Client: The target is Regulator of sigma D.

Target sequence: MLDNCRNARERWGGVSELIDRWLKERQELLVHYCDLSGTTDYSQTEALRTKFIKLCEVLVDYVSAGHFEIYEQLVQEAREFNDGGLELAAKLYPKIEQTTETALNFNDRLNGQSLTESEVRDLFQQLSELGETLESRFEMEDFLIEHLHNAHADKVMSSA

Starting minibinder: MKFEKLFKILKQYLEKVEVYEYNKKIRSVLKILFQAKRKKDLSYEEVLEKIKEILGDDFDEFLK

In silico complex, binder last:
Amino acid sequence: MLDNCRNARERWGGVSELIDRWLKERQELLVHYCDLSGTTDYSQTEALRTKFIKLCEVLVDYVSAGHFEIYEQLVQEAREFNDGGLELAAKLYPKIEQTTETALNFNDRLNGQSLTESEVRDLFQQLSELGETLESRFEMEDFLIEHLHNAHADKVMSSA
Amino acid sequence: MKFEKLFKILKQYLEKVEVYEYNKKIRSVLKILFQAKRKKDLSYEEVLEKIKEILGDDFDEFLK
Repeated sequence: MLDNCRNARERWGGVSELIDRWLKERQELLVHYCDLSGTTDYSQTEALRTKFIKLCEVLVDYVSAGHFEIYEQLVQEAREFNDGGLELAAKLYPKIEQTTETALNFNDRLNGQSLTESEVRDLFQQLSELGETLESRFEMEDFLIEHLHNAHADKVMSSA
Repeated sequence: MKFEKLFKILKQYLEKVEVYEYNKKIRSVLKILFQAKRKKDLSYEEVLEKIKEILGDDFDEFLK
């Protein structure tokens, strides 16, 4: 789709659609995160493991889409407009990659077939740390969207 | 227990919000929740008031 766009306005709109779908995935991630974070009974280890697996499936999908779809489009847009976006991306991407490592390490804790109650309690401690990491990542991603994509809306739409 | 309740309420809010324009607001809410949970320097009511200021009237319907 985006590779076949005829003009900057059509390409910009296509990137907006990708970002919208990605941010809906972020919303789904946060629903699962809050569901787990609202847990008050840690004794249901098998049910909790299932919820953690679902969280991690959405988490890995979200971070992967960022790296392989969204950031590539933002970099291409930054090259096209040549307005400092490449420098911003170069500053933030290493920090975002560190948060991806945290997310993947969290997912790796679920490689076993079952969880003990001790492992469940450890996972909930790590869940808090993951949440802080995700909030920081979302802040950086929102900066990139705002400065590399949203800032171009006036240039693309306005001729008056 | 009491912060877990805020996460349950926030889950319900997120399930009903259709549009992602609240994204920055949700991020601010999560920052407040994580800081309050870790530092324990704010009461449930103080955290709730900060969340209400950020999310506005639409959130109030989930507090009942």

Consultant: Every structure and binding verdict here comes from prediction, not measurement.

Client: The first variant is K11R, N23T and R27I. In binder helix 1, Lys11 salt-bridges target Asp35. In helix 2, Asn23 hydrogen-bonds to target Arg26 and Asp142, and Arg27 pairs with that same aspartate. Does it lose or gain predicted affinity relative to the parent sequence, our best so far?

Consultant: It loses predicted affinity and cannot be placed reliably on the target. Isoleucine cannot replace arginine's charge, which may matter, though any of the swaps could contribute.

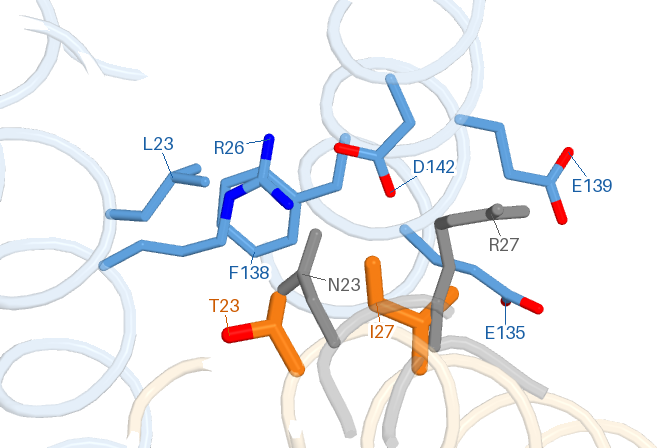
R27I and N23T, with old side chains gray and new ones orange, near target Arg26, Glu139 and Asp142 in blue. Only one of the repeated predictions is pictured each time, with dashes for its possible hydrogen bonds; some don't hold up in repeat predictions, and the text doesn't count them.

Client: Binder Phe7 rests against target Cys34 and Ser37, loop residue Val17 makes a backbone hydrogen bond to target Gln27, and Tyr20 touches target Leu23. Is modelled binding lost with F7L, V17Y and Y20H?

Consultant: Yes, predicted binding declines, with no clear bound arrangement. Leucine may cover the target helix less well than a ring, but that swap isn't isolated.

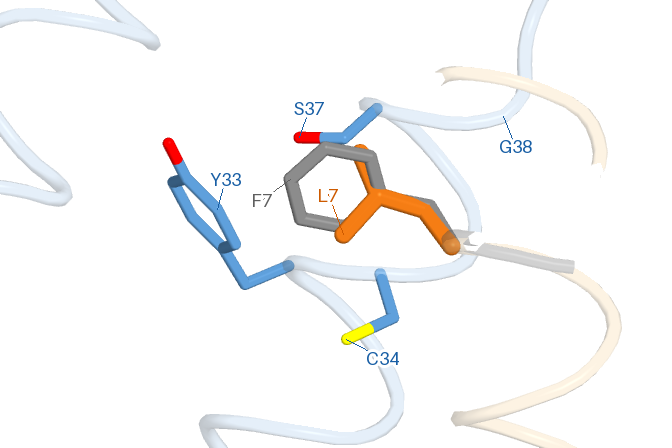
F7L laid onto the parent's pose, beside target Tyr33, Cys34 and Ser37.

Client: Does the binder do better with L14I and Y20K? Its Leu14 touches target Leu30 and bonds through its backbone to target Gln27, while its Tyr20 lies on target Leu23.

Consultant: No, it is predicted to bind about the same, so the parent stays. Binder Ile14 keeps the backbone bond and shifts to target Val31, while Lys20 salt-bridges target Asp20. The new contacts may simply offset those surrendered.

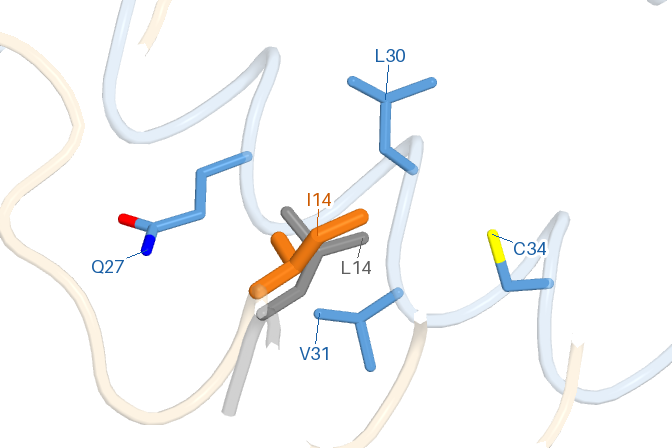
L14I among target Gln27, Leu30 and Val31.

Client: Going by the prediction, is the F7H and F34Y variant worth synthesizing for tighter binding? Binder Phe7 covers target Cys34 and Ser37, and Phe34, in helix 2, fits against target Tyr33, Gly131 and Glu132.

Consultant: No, it is expected to bind worse, and its placement is uncertain. Both swaps add polar groups, which may be costly to bury without hydrogen-bond partners.

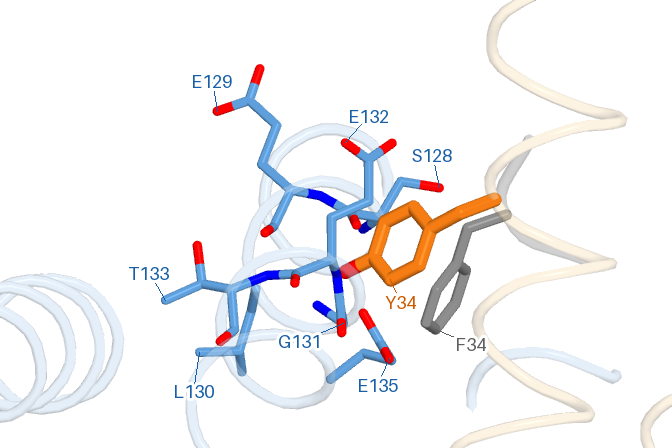
F34Y overlaid on the parent's pose, near target Gly131, Glu132 and Glu135.

Client: We're deciding what to keep, so is K11H with R27M expected to bind worse than the parent sequence? Binder Lys11 lies along target Val31 and Cys34 to reach Asp35, and binder Arg27 crosses target Phe138 and Glu139 to reach Asp142.

Consultant: Yes, worse in the prediction, which settles on no dependable complex. Methionine is neutral and histidine mostly so, probably leaving both target aspartates without their salt bridges.

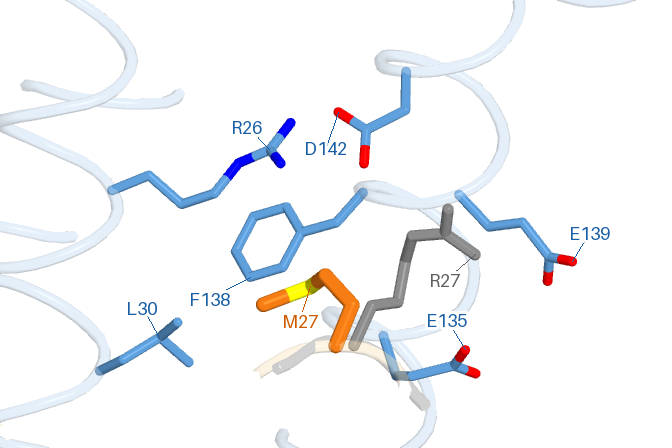
R27M beside target Phe138, Glu139 and Asp142.

Client: Do F7W, Y20K and K31R lose or gain computed affinity? Binder Phe7 meets target Cys34 and Ser37, Tyr20 meets target Leu23, and Lys31 touches target Glu135 while pairing with Glu139.

Consultant: Neither gain nor loss is predicted, so none is kept. Binder Trp7 also reaches target Tyr33, Lys20 pairs with target Asp20, and Arg31 bridges both glutamates. Preserving the ring and the positive charge seems tolerated, but extra contacts need not bring a benefit.

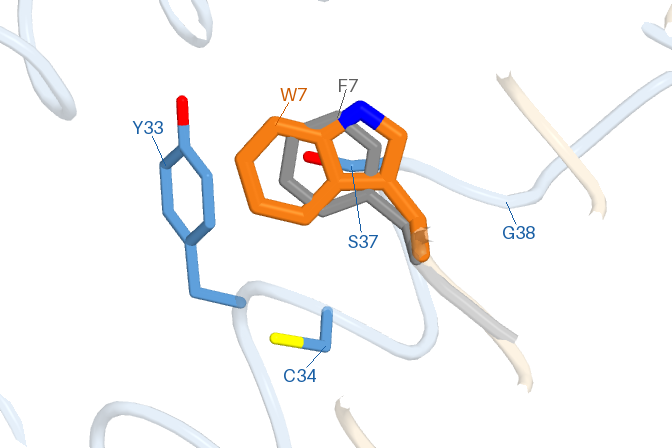
F7W against target Tyr33, Cys34 and Ser37.

Client: Is modelled binding lost with V19I, Y20K and L63V? Binder Tyr20 touches target Leu23, while Val19 in helix 2 and Leu63 in the binder's tail have no lasting contact.

Consultant: No, predicted binding is gained, and all three enter the parent sequence. Binder Ile19 nestles against target Leu23, Lys24 and Gln27, Lys20 pairs with target Asp20, and Val63 stays unengaged. Since earlier variants with Y20K came out level, I suspect isoleucine's extra carbon helps by reaching the target, although it isn't tested alone.

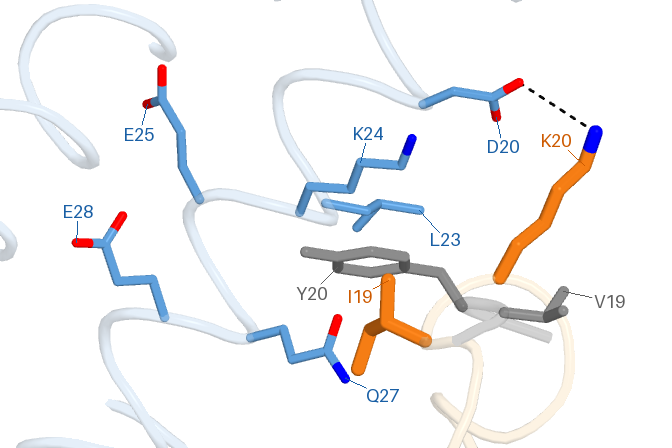
Y20K and V19I near target Asp20, Leu23, Lys24 and Gln27.

Client: Is it predicted to bind better with I19F, K20Q and L30S? These replace binder Ile19 and Lys20, with the contacts just described, plus binder Leu30, which touches the target's own Leu30.

Consultant: No, far worse by prediction, with no trustworthy placement. Phenylalanine may crowd the site, glutamine lacks the charge for target Asp20, and serine gives up a hydrophobic surface. Their effects can't be separated.

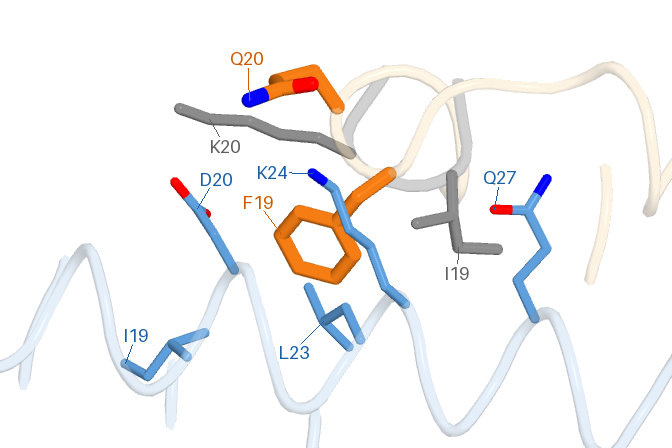
I19F and K20Q laid onto the parent's pose, near target Asp20, Leu23 and Lys24.

Client: Is F7L with F34T worth making? Binder Phe7 lies over target Cys34 and Ser37, and Phe34 over target Tyr33, Gly131, Glu132 and Glu135.

Consultant: No, expected binding is far weaker, and the bound geometry is unresolved. A glycine leaves room on a helix surface that a ring can fill, and threonine is probably too small to do that at target Gly131.

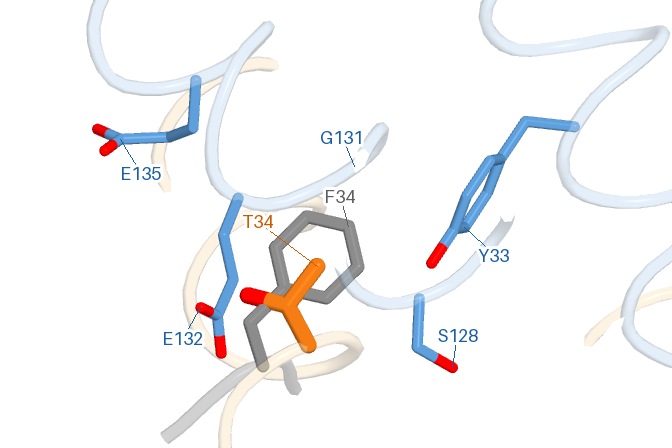
F34T facing target Tyr33, Gly131 and Glu132.

Client: Is L14I with K37E expected to bind worse than the parent sequence? Binder Leu14 now touches target Leu30 and Val31, and Lys37, in helix 2, hydrogen-bonds to target Ser128.

Consultant: No, it is predicted to bind better, and both swaps carry forward. Binder Ile14 retains target Val31 and the backbone bond to Gln27, while Glu37 has no steady partner. Binder Met1 gains contacts with target Ser37, Tyr42 and Leu127. The binder may seat differently, but the swapped residues' contacts don't explain the gain.

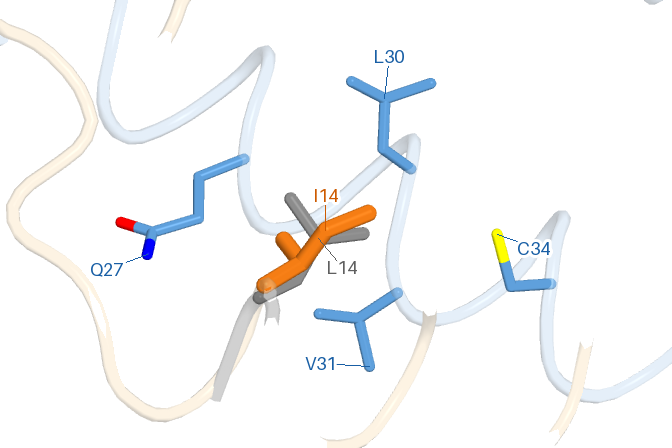
L14I beside target Gln27, Leu30, Val31 and Cys34.

Client: Is computed affinity lost or gained with E4Q, K11F and R38K? Binder Glu4, in helix 1, touches target Gly38 and Thr40. Lys11 pairs with target Asp35, and Arg38, in helix 2, with target Glu132.

Consultant: It loses a great deal of predicted affinity. Binder Gln4 adds hydrogen bonds to target Thr39 and Tyr42, and Lys38 keeps the salt bridge. Binder Phe11 covers the same residues as before but cannot pair with target Asp35. That is a likely cost, alongside contacts lost by binder Met1 and Glu15.

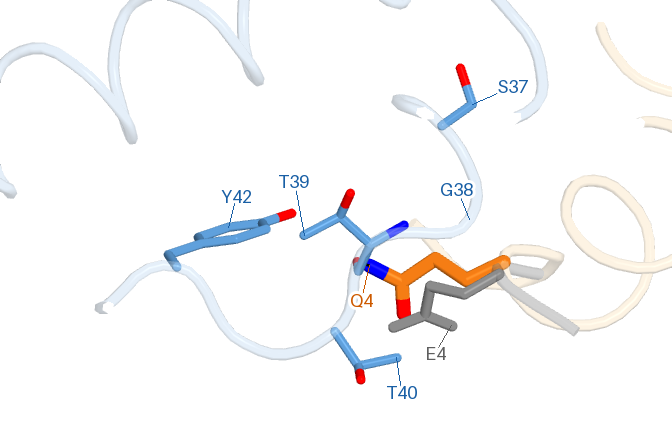
E4Q near target Gly38, Thr39, Thr40 and Tyr42.

Client: Is predicted binding lost with M1V, I26F and K31H? Binder Met1 contacts target Ser37, Tyr42, Leu127 and Ser128. In helix 2, Ile26 only grazes target Leu30, and Lys31 leans on target Glu135.

Consultant: Yes, computed binding falls sharply, and no convincing complex emerges. Valine's shorter reach, phenylalanine's bulk or the loss of positive charge near target glutamates could each be responsible.

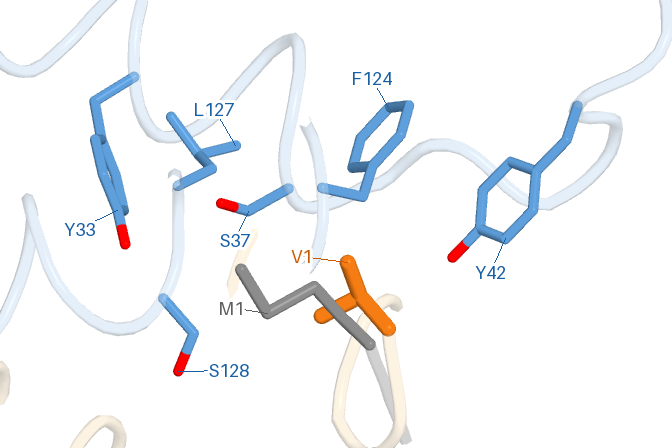
M1V among target Ser37, Tyr42, Leu127 and Ser128.

Client: Binder Arg27 now salt-bridges target Glu135 and Asp142, though it sits near the like-charged target Arg26. Binder Arg38 pairs with target Glu132. Is predicted binding better with R27L and R38S?

Consultant: No, it is modelled as far worse, with the binder's position in doubt. Any relief from repulsion is apparently outweighed by removing two positive charges facing an acidic helix.

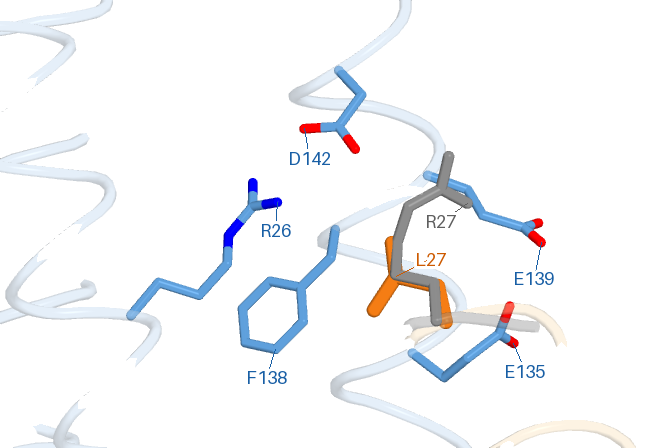
R27L near target Arg26, Glu135 and Asp142.

Client: Would L10I, L30F and F34W merit synthesis? Binder Leu10 touches target Cys34, binder Leu30 meets target Leu30, and binder Phe34 occupies the patch around target Gly131.

Consultant: No, the prediction is much weaker binding, without a reliable fit. All three stay hydrophobic, so shape is the likelier problem: the larger rings may hold the helices apart.

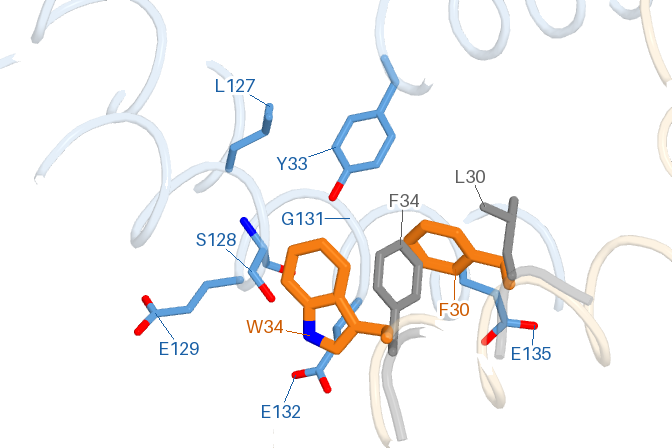
F34W and L30F overlaid on the parent's pose, with target Tyr33, Gly131 and Glu135.

Client: Is E4Q with K20E expected to bind worse than the parent sequence? Binder Glu4 rests on target Gly38 and Thr40, and Lys20 pairs with target Asp20.

Consultant: Yes, far worse, according to the prediction. Binder Gln4 keeps that packing without adding hydrogen bonds, and Met1 loses target Tyr42 and Leu127. Binder Glu20 finds target Lys24 but also sits beside target Asp20, so repulsion plausibly outweighs the new salt bridge.

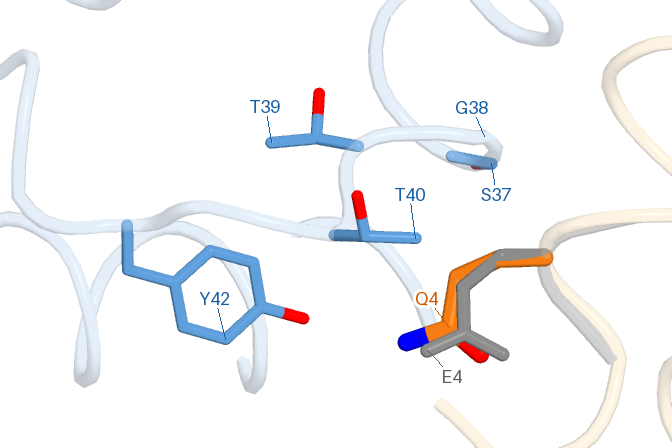
E4Q beside target Gly38 and Thr40.

Client: Does the E4R, E15V and R38V variant lose or gain modelled affinity? Binder Glu4 touches target Gly38 and Thr40, Glu15 in helix 1 touches target Val31, and Arg38 bridges to target Glu132.

Consultant: It loses predicted affinity heavily, and its contacts are too uncertain to read. Valine cannot pair with target Glu132 and is a poor helix former, while arginine may fit badly at the target loop.

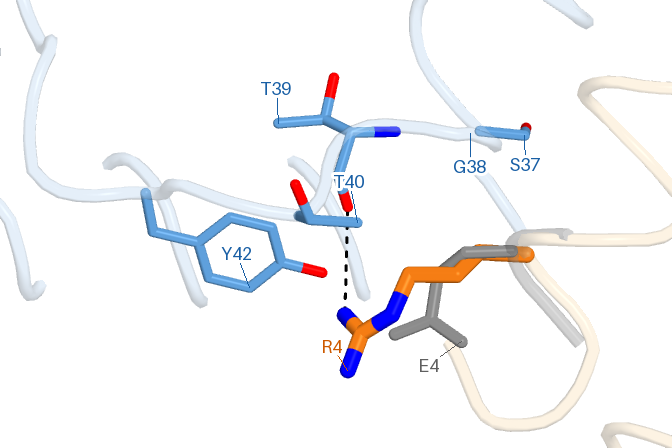
E4R near target Gly38, Thr40 and Tyr42.

Client: Is computed binding lost with M1S and E4Q? Binder Met1 lies against target Ser37, Leu127 and Ser128, with a backbone bond to target Tyr42. Binder Glu4 sits on target Gly38 and Thr40.

Consultant: No, predicted binding improves, and both swaps are kept. Binder Ser1 has no persistent contact, but Gln4 hydrogen-bonds to target Tyr42 and the backbone of Thr39, and binder Glu37 now bonds to target Ser128. Glutamine's amide can donate hydrogen bonds, which glutamate cannot. Still, E4Q also appears in two much poorer variants, so any benefit seems to depend on the accompanying swaps.

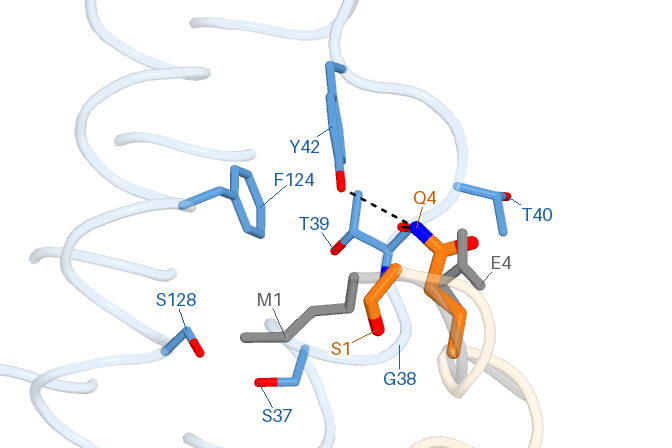
E4Q and M1S near target Thr39, Thr40, Tyr42 and Ser128.

Client: Which design is best overall?

Consultant: This one, carrying M1S, E4Q, L14I, V19I, Y20K, K37E and L63V. It is predicted to bind far better than the start, with a confidently modelled interface.

Final sequence: SKFQKLFKILKQYIEKVEIKEYNKKIRSVLKILFQAERKKDLSYEEVLEKIKEILGDDFDEFVK

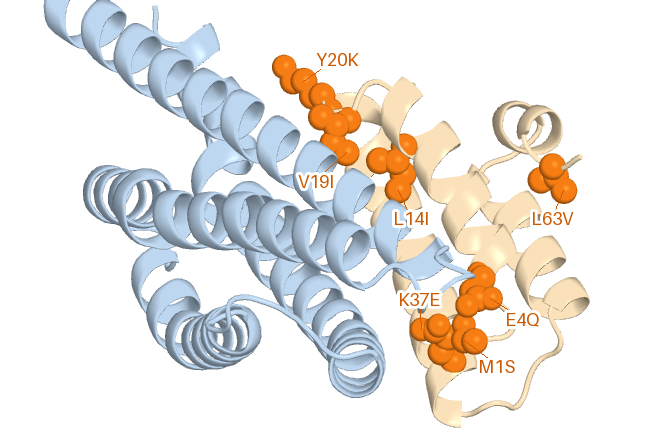
The final complex, with the target pale blue, the binder pale orange and side chains changed from the start as orange spheres.

Client: What does this target want from a binder?

Consultant: The predictions favor positive side chains facing its acidic residues: binder Lys11 at target Asp35, Lys20 at Asp20, Arg27 at Asp142, Lys31 at Glu139 and Arg38 at Glu132.

They also favor closely fitted hydrophobic groups. Binder Phe7 covers target Cys34, where tryptophan also seems tolerated, and binder Phe34 covers target Gly131. Medium aliphatic residues at binder positions 14, 19 and 30 line the target helix from Leu23 to Val31. Amides supply hydrogen bonds, from binder Gln4 to the target loop and from binder Asn23 to target Arg26 and Asp142, while the binder backbone at 14 and 17 holds target Gln27.

Because the swaps come in groups, individual roles remain inferences. With that caution, the predictions argue against neutralizing or reversing those positive charges, shrinking the two phenylalanines or making them polar, and putting larger rings at binder positions 19, 26, 30 or 34.